Our target is phosphoheptose isomerase from Planctomycetota, or possibly one domain of it. The site is a patch of loops and helices that mixes charged, polar and hydrophobic side chains.

Here is the target: MTNDHLKDQIQHATEVVRSVLHQPKPTLGIDLDGCVDEAPGFFQILSTVWPGDVLVITFRSDRERAIADLEKHRIRFTDVVLVNSFDQKAEVIAERQVSFYIDDQPEMLRNISAKTAVMLFRNEGNFDFEDKKWMFSDRTGKLV

And here is our starting antibody Fv: VH: QVQLQESGPGLVKPSQTLSLTCSFSGFSIARSSATPGWIRQPSGKGLEWLAYISRDDDKDYNPSLKSRLTISKDTSKNQVSLKITSVTAADTAVYFCARLRKGLFGYWGQGTLVTVSS VL: DIQMTQSTSSLSASVGDRVTITCRASQRIDNKLAWYQQKPGKAVKLLIYYAKNLLSGVPSRFSGSGSGTDYTLTISSLQQEDFATYFCQQFYSDPWTFGQGTKLEIK

Co-folded model of the target and the binder:
């Protein structure tokens, strides 16, 4: 065993450690309206314990008001991304490599690739608690 | 199934108070984040939103009419009401109740005609 | 307030025609635009939201397009049941405002 062999072993170990330390943490994406505003306590806890970035992806047009509402609910977020269409929402999710996404609009979730785990947040806008039937969001108006 | 039905007086004399009621089925105004409200369509004119009321009793009124409008709810009857004071012929319209969420009116009633006439 | 203008108040067409209805906002509204259908004797019906997304159950002959201030509703092959009045509406900022409507009539 020579000094050159030992240096090779140390260099390999260093490269392995560097690779593990730079391993990307999963990104969480969440909707604001229909999610955070419906269950602020749950999303506050989830955002705080999440190990990676937390992206808020919203159809709101007023970024400052969106941030103020998120701060009122004490949501930890890395960024707030305003979008104008379901396609744009799906594009942001793909481009930002979102690992897990939560939204209350089932028609929006159809456009997200299989690479992202999706969760539908149930609320009175998308679920009829008396008839126990799923609906589109109350803007879409139909039971599913 | 979400359904909305307006009820109103048909005819109201000038200077009186116009009272309207909307009954909801298939959705709870006490529990839903969707917000019931009122829209009107004067004869030969476009649609004009009037007011809405949230489950948390937050009220919003069209600023041009705010001084004459009162919106209220009765959660035990699943009903929303609108009052317009001091009516004139300009208040003659078809009045719709609707359900607003995220800026969209996804559900509407059939409308009720109210005529303001001496 | 954001003004919504539908430059055509009435439009005559025949079954099978391609029809385009336009809507202009007084400022950019970032696709926060909806289209509604009002048929005689029926409740108003939301057709399209966020400029181009059809509600489930709306026939595929309906489509929405546009951006910025200029938006269109297109019916690719007009059917008998499509004769109605069509409104646009912005939901970019309070107060929510509507176009004055375009009535689609049988030629």
């Amino acid at each position: 065993m020579t000094n050159d062999h030992l240096k090779d072993q140390i260099q390999h170990a260093t490269e392995v450690v560097r690779s593990v330390l730079h391993q990307p943490k999963p990104t969480l994406g969440i909707d604001l309206d229909g999610c955070v505003d419906e269950a602020p306590g749950f999303f506050q806890i989830l955002s705080t314990v999440w190990p990676g970035d937390v992206l808020v992806i919203t159809f709101r047009s007023d970024r400052e008001r969106a941030i103020a509402d998120l701060e009122k609910h004490r949501i930890r977020f890395t960024d707030v991304v305003l979008v104008n269409s379901f396609d744009q929402k799906a594009e942001v999710i793909a481009e930002r490599q979102v690992s897990f996404y939560i939204d209350d609009q089932p028609e929006m979730l159809r456009n997200i690739s299989a690479k992202t785990a999706v969760m539908l947040f149930r609320n009175e806008g998308n679920f009829d608690f008396e008839d126990k039937k799923w609906m589109f969001s109350d803007r879409t108006g139909k039971l599913v | 199934q979400v359904q909305l039905q307006e009820s109103g007086p048909g005819l109201v004399k000038p200077s009186q108070t116009l009272s309207l009621t909307c009954s909801f089925s298939g959705f709870s105004i006490a529990r839903s984040s969707a917000t019931p409200g009122w829209i009107r369509q004067p004869s030969g004119k476009g649609l004009e939103w009037l007011a809405y009321i949230s489950r948390d009793d937050d009220k919003d009124y069209n600023p041009s009419l705010k001084s004459r409008l009162t919106i209220s709810k009765d959660t035990s009857k699943n009903q929303v009401s609108l009052k317009i004071t001091s009516v004139t012929a300009a208040d003659t319209a078809v009045y719709f109740c609707a359900r607003l969420r995220k800026g969209l009116f996804g559900y509407w009633g059939q409308g009720t005609l109210v005529t303001v006439s001496s | 307030d954001i003004q919504m203008t539908q430059s055509t108040s009435s439009l005559s067409a025949s079954v099978g025609d391609r029809v385009t209805i336009t809507c202009r906002a007084s400022q950019r509204i970032d696709n926060k635009l909806a289209w509604y259908q009002q048929k005689p004797g029926k409740a108003v019906k939301l057709l399209i939201y966020y400029a181009k997304n059809l509600l489930s159950g709306v026939p595929s002959r309906f489509s929405g397009s546009g951006s910025g201030t200029d938006y269109t509703l297109t019916i690719s092959s007009l059917q008998q049941e499509d004769f109605a009045t069509y409104f646009c509406q912005q939901f970019y900022s309070d107060p929510w405002t509507f176009g004055q409507g375009t009535k689609l009539e049988i030629k």

Every structure and every effect on binding here is computed, not measured. Antibody residues carry H: or L: for the heavy or light chain, numbered sequentially along each; target residues have no prefix. Each candidate is made from the best design so far, which we call the reference.

## Candidate 1: H:31 and H:101

We begin with histidine in place of H:Arg31 and glutamate in place of H:Arg101. The arginines form salt bridges with Glu124 and Asp104, respectively. The pair weakens predicted binding, so we keep the starting design. No reliable pose emerges. Removing positive charge opposite acidic residues is a plausible cause, though we cannot separate the changes.

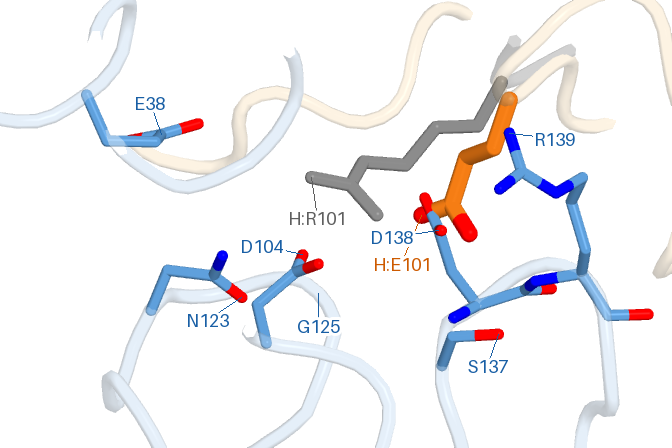
Glutamate in place of H:Arg101, laid onto the earlier pose near Glu38 and Asp104, with the old side chain gray, the new one orange and target residues blue. The close-ups each come from a single predicted structure, whose polar contacts are dashed; the discussion ignores those that don't recur across predictions.

## Candidate 2: H:103

Next comes glutamine in place of H:Gly103, a CDR-H3 residue with no lasting target contact. The prediction reads as affinity-enhancing, and this becomes the reference. The glutamine only brushes Asp33, Phe59 and Arg60, so the contacts do little to explain the gain.

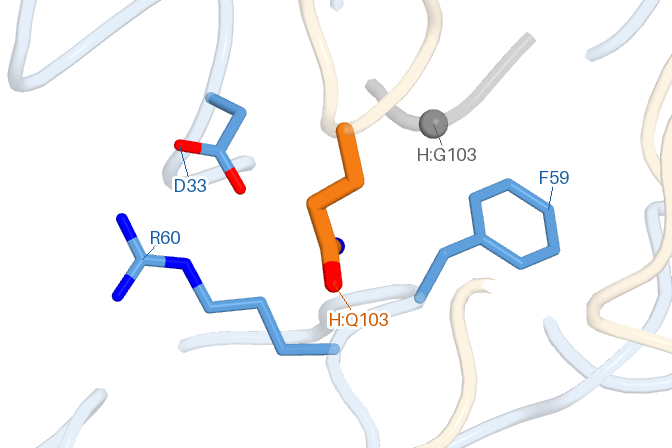
Glutamine in place of H:Gly103, with Asp33, Phe59 and Arg60.

## Candidate 3: L:32

Now consider phenylalanine in place of L:Lys32 in CDR-L1. The lysine rests against Phe59 and hydrogen-bonds to the backbones of Phe59 and Val83. In silico, this should raise affinity, and we carry it forward.

The ring lies against Phe59, Arg60, Ser61 and Asn84. That broader packing apparently outweighs the lost polar contacts, which include those of H:Lys102 with Asp31 and Asp33, and of H:Gln1 with Glu130.

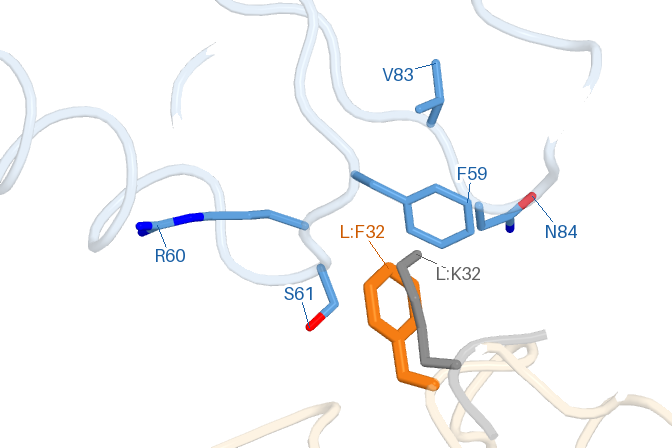
Phenylalanine in place of L:Lys32, with Phe59, Arg60, Ser61 and Asn84.

## Candidate 4: H:101 and L:32

Here we have aspartate in place of H:Arg101 and tyrosine in place of L:Phe32. In the reference, this CDR-H3 arginine pairs with Glu38 and Asp104, hydrogen-bonds to Asn123 and touches Gly125, while the phenylalanine packs as we just saw. The combination is predicted to reduce affinity sharply, and we drop it.

There is no dependable pose to inspect. Aspartate among acidic neighbors is the natural suspect, but tyrosine's extra hydroxyl may also matter.

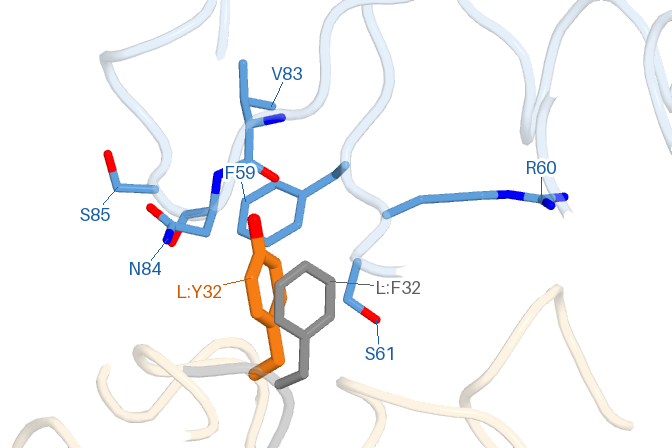
Tyrosine in place of L:Phe32, laid onto the earlier pose near Phe59, Ser61 and Asn84.

## Candidate 5: L:31 and L:32

Take serine in place of L:Asn31, which grazes Asn84, and lysine in place of L:Phe32, which covers Phe59 through Ser61 and Asn84. Together they greatly weaken modelled binding, so the reference stands.

Serine finds no stable partner. Lysine packs against Phe59 and Ser61 and hydrogen-bonds to Asn84 and the Phe59 backbone, while H:Lys102 recovers Asp31 and Asp33. However, L:Tyr50 loses Phe86. Given candidate 3, losing the ring probably explains at least part of the drop.

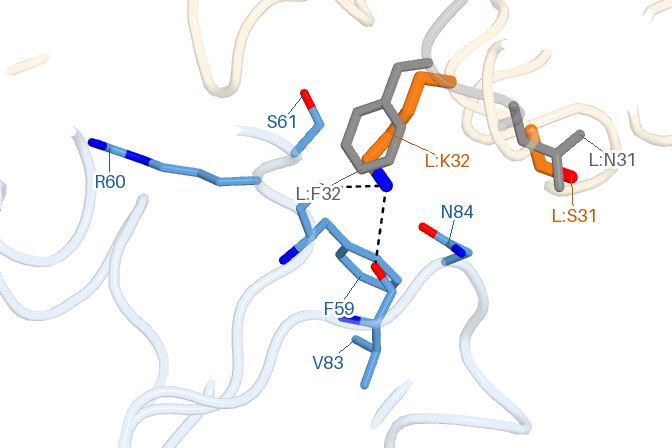
Lysine in place of L:Phe32 and serine in place of L:Asn31, with Phe59, Ser61 and Asn84.

## Candidate 6: H:34 and H:55

This candidate has tyrosine in place of H:Ala34 in CDR-H1 and lysine in place of H:Arg55 in CDR-H2. The alanine has no regular contact; the arginine hydrogen-bonds to the Asp37 backbone. The computed verdict is roughly affinity-neutral, and neither change is kept.

The pose shifts. Tyrosine leans on Glu124 and bonds to its backbone, but lysine only skims Asp37 and Glu38, and H:Ser33 loses its packing against Asp37. Gains and losses may cancel.

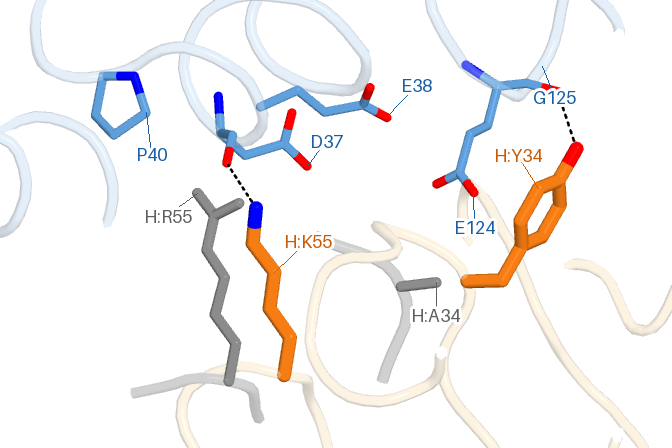
Lysine in place of H:Arg55 and tyrosine in place of H:Ala34, with Asp37, Glu38 and Glu124.

## Candidate 7: H:32

What about threonine in place of H:Ser32, a CDR-H1 residue just within reach of Glu124? In silico, this should leave affinity about where it is, so serine stays. Threonine does hydrogen-bond to Glu124, but such a bond may gain little over those both partners could make with water.

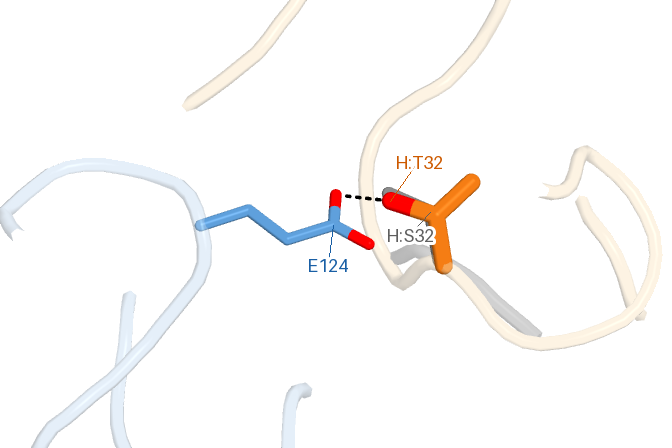
Threonine in place of H:Ser32, with Glu124.

## Candidate 8: L:91

In CDR-L3 we try glycine in place of L:Phe91, which lightly touches Ser61. Compared with the reference, this is predicted to roughly preserve affinity, and it is not adopted. Glycine makes no persistent contact; H:Ser33 gains a hydrogen bond to Asp37, while H:Arg101 loses its bond to Asn123. This ring seems to contribute little directly.

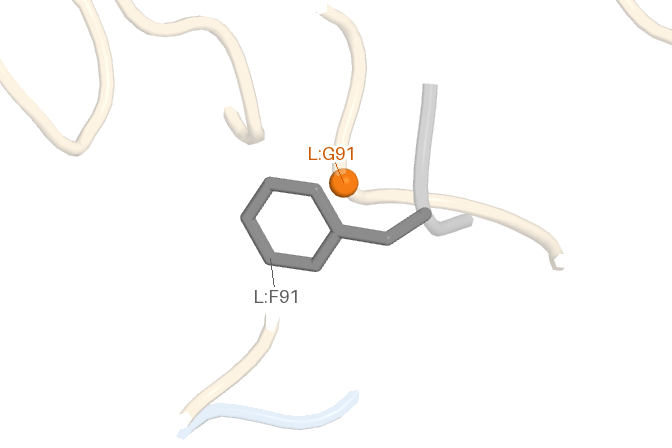
Glycine in place of L:Phe91, with no target residue near enough to draw.

## Candidate 9: L:32

Now we put arginine in place of L:Phe32, the ring against Phe59, Arg60, Ser61 and Asn84. This weakens predicted binding, and phenylalanine stays.

Arginine hydrogen-bonds to the backbones of Phe59, Arg60 and Val83 and packs against Ser61 and Asn84, and H:Lys102 again recovers Asp31 and Asp33. As with lysine, added polar contacts apparently cannot replace the ring, perhaps because stripping water from a charge is costly.

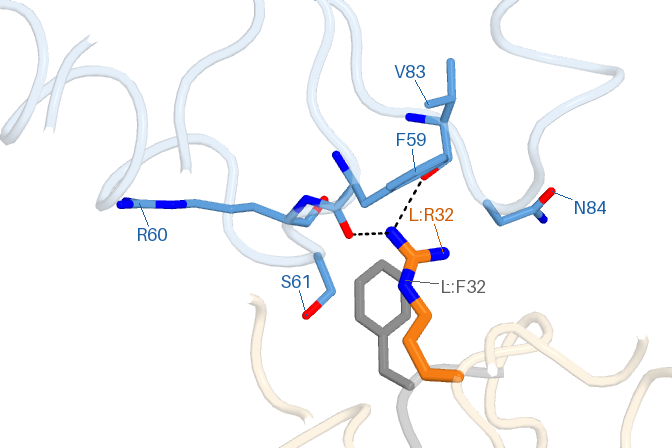
Arginine in place of L:Phe32, with Phe59, Arg60, Ser61, Val83 and Asn84.

## Candidate 10: H:101 and H:103

Next are tyrosine in place of H:Arg101 and glycine in place of H:Gln103. The arginine engages Glu38, Asp104, Asn123 and Gly125; the glutamine brushes Asp33, Phe59 and Arg60. The prediction is strongly affinity-reducing, and we discard both.

No trustworthy pose results. The glycine undoes an earlier gain, and tyrosine cannot form arginine's salt bridges, so both may contribute.

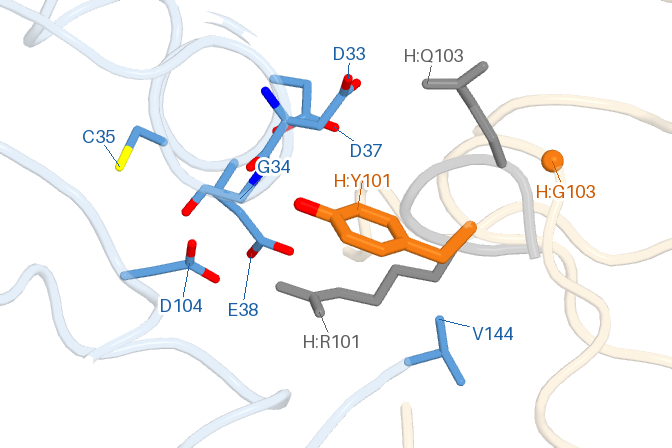
Tyrosine in place of H:Arg101 and glycine in place of H:Gln103, laid onto the earlier pose near Asp33, Glu38 and Asp104.

## Candidate 11: H:54 and H:60

In CDR-H2 we have aspartate in place of H:Ser54 and glutamate in place of H:Asp60. Neither original residue holds a contact with the target. In silico, the pair should raise affinity, and both enter the reference.

H:Asp54 forms a salt bridge with Lys72, and H:Glu60 with Arg65, probably helped by glutamate's longer reach. Elsewhere, H:Asp56 meets Lys72, H:Arg101 bonds to the Leu143 backbone, and L:Leu46 meets Val144. Charge complementarity is the likely explanation, though we cannot divide the credit.

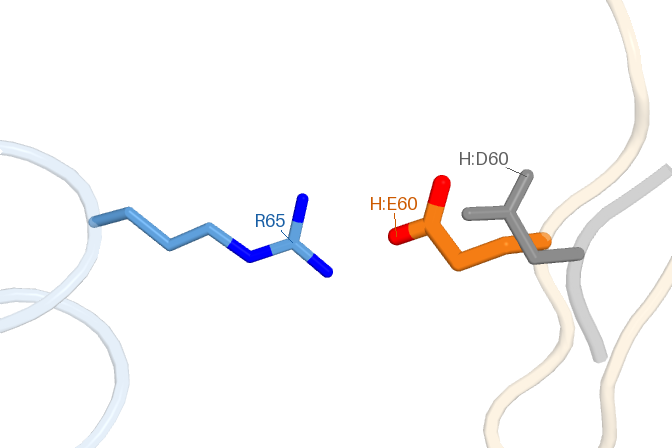
Glutamate in place of H:Asp60, with Arg65.

## Candidate 12: H:107

Consider isoleucine in place of H:Tyr107, which skirts Gly141, Lys142 and Val144 from CDR-H3. Affinity is predicted to stay near that of the reference, which we retain. Isoleucine only grazes Val144, and L:Leu46 loses its packing there, suggesting that these contacts matter little.

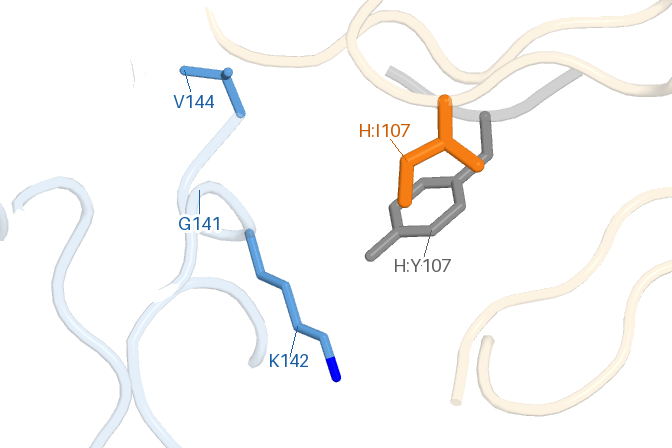
Isoleucine in place of H:Tyr107, with Gly141, Lys142 and Val144.

## Candidate 13: H:99 and L:49

Here are leucine in place of H:Arg99 in CDR-H3 and isoleucine in place of L:Tyr49 in the framework. The arginine hydrogen-bonds to the Val144 backbone; the tyrosine lies against Phe86 and bonds to Gln105. The changes weaken computed binding and are set aside.

Leucine has no consistent contact, and isoleucine scarcely reaches Gln105. The recent contacts of H:Arg101 with Leu143 and L:Leu46 with Val144 also go. Neither new side chain can hydrogen-bond, so either could be responsible.

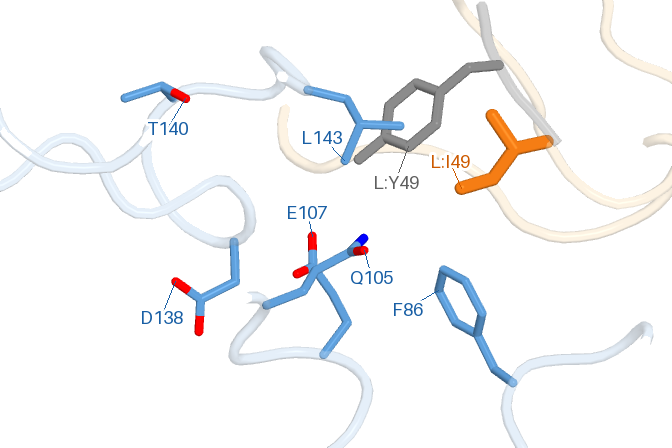
Isoleucine in place of L:Tyr49, with Phe86, Gln105 and Glu107.

## Candidate 14: L:55 and L:56

In CDR-L2 we try glutamine in place of L:Leu55 and tryptophan in place of L:Ser56. The leucine sits against Val144, and the serine against Arg139, Thr140 and Gly141. The modelled effect is affinity-enhancing, and we keep both.

Glutamine merely brushes Gly141, while tryptophan settles against Met135, Phe136 and Leu143. H:Arg55 loses a bond to the Glu38 backbone, and H:Arg101 lets go of Leu143 and Val144. Covering hydrophobic surface plausibly pays for this, although tryptophan is not tested alone.

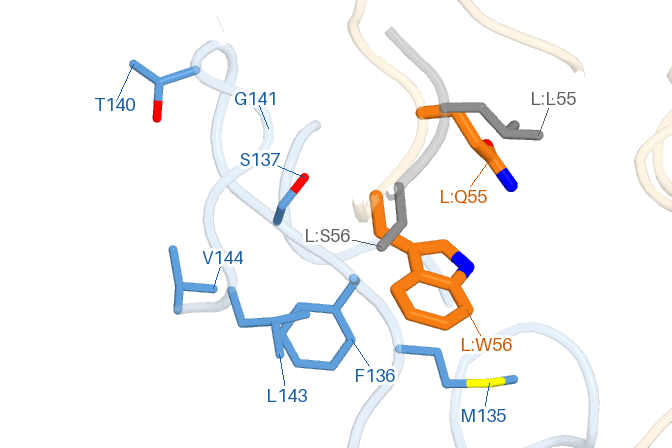
Tryptophan in place of L:Ser56 and glutamine in place of L:Leu55, with Met135, Phe136, Gly141 and Leu143.

## Candidate 15: L:32 and L:56

Now take lysine in place of L:Phe32 and serine in place of L:Trp56, whose rings cover the patches around Phe59 and Phe136, respectively. In silico, this should lower affinity substantially, so the reference holds.

Lysine bonds and packs as in candidate 5, while serine only skims Met135, Phe136, Ser137 and Gly141. The H:Asp54 salt bridge and H:Asp56 packing at Lys72 disappear, and L:Tyr50 leaves Met108. Losing both rings probably loosens the wider interface.

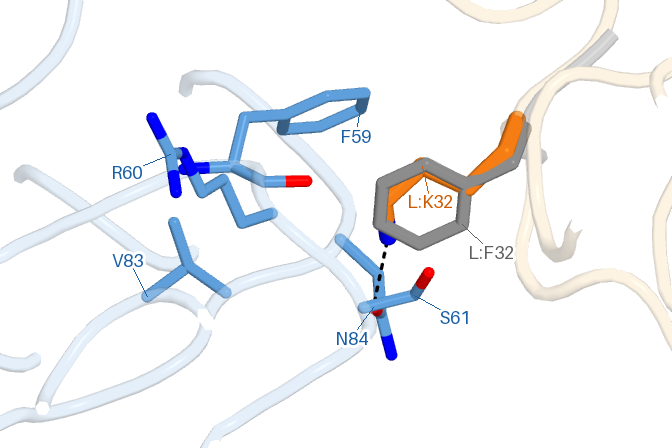
Lysine in place of L:Phe32, with Phe59, Ser61 and Asn84.

## What this target wants

The best design is candidate 14, predicted to bind far better than the start. It carries H:Asp54, H:Glu60, H:Gln103, L:Phe32, L:Gln55 and L:Trp56.

Here is its sequence: VH: QVQLQESGPGLVKPSQTLSLTCSFSGFSIARSSATPGWIRQPSGKGLEWLAYIDRDDDKEYNPSLKSRLTISKDTSKNQVSLKITSVTAADTAVYFCARLRKQLFGYWGQGTLVTVSS VL: DIQMTQSTSSLSASVGDRVTITCRASQRIDNFLAWYQQKPGKAVKLLIYYAKNLQWGVPSRFSGSGSGTDYTLTISSLQQEDFATYFCQQFYSDPWTFGQGTKLEIK

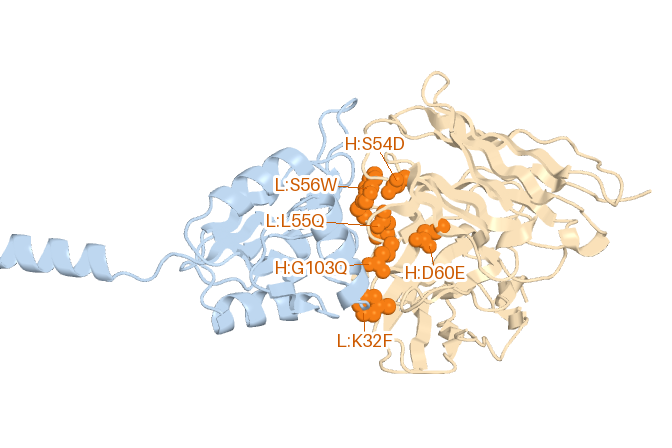
The whole final complex, with the target pale blue, the binder pale orange and side chains that differ from the start as orange spheres.

On the light chain, the predictions favor aromatic packing. The clearest case is phenylalanine at L:32, against Phe59 through Ser61 and Asn84. Paired changes also support L:Trp56, alongside L:Gln55, on the hydrophobic patch around Phe136, and L:Tyr49 against Phe86.

On the heavy chain, they favor matched charges: H:Arg101 and H:Lys102 facing Asp104, and acidic residues at H:54 and H:60 facing Lys72 and Arg65. Glutamine is preferred to glycine at H:103, for reasons the contacts leave open.

They argue against lysine or arginine at L:32, and against replacing H:Arg101: every candidate lacking it loses a reliable pose, though each carries a second change. And they suggest caution about chasing hydrogen bonds, which bring no clear predicted gain at H:32 and do not make up for a well-packed ring at L:32.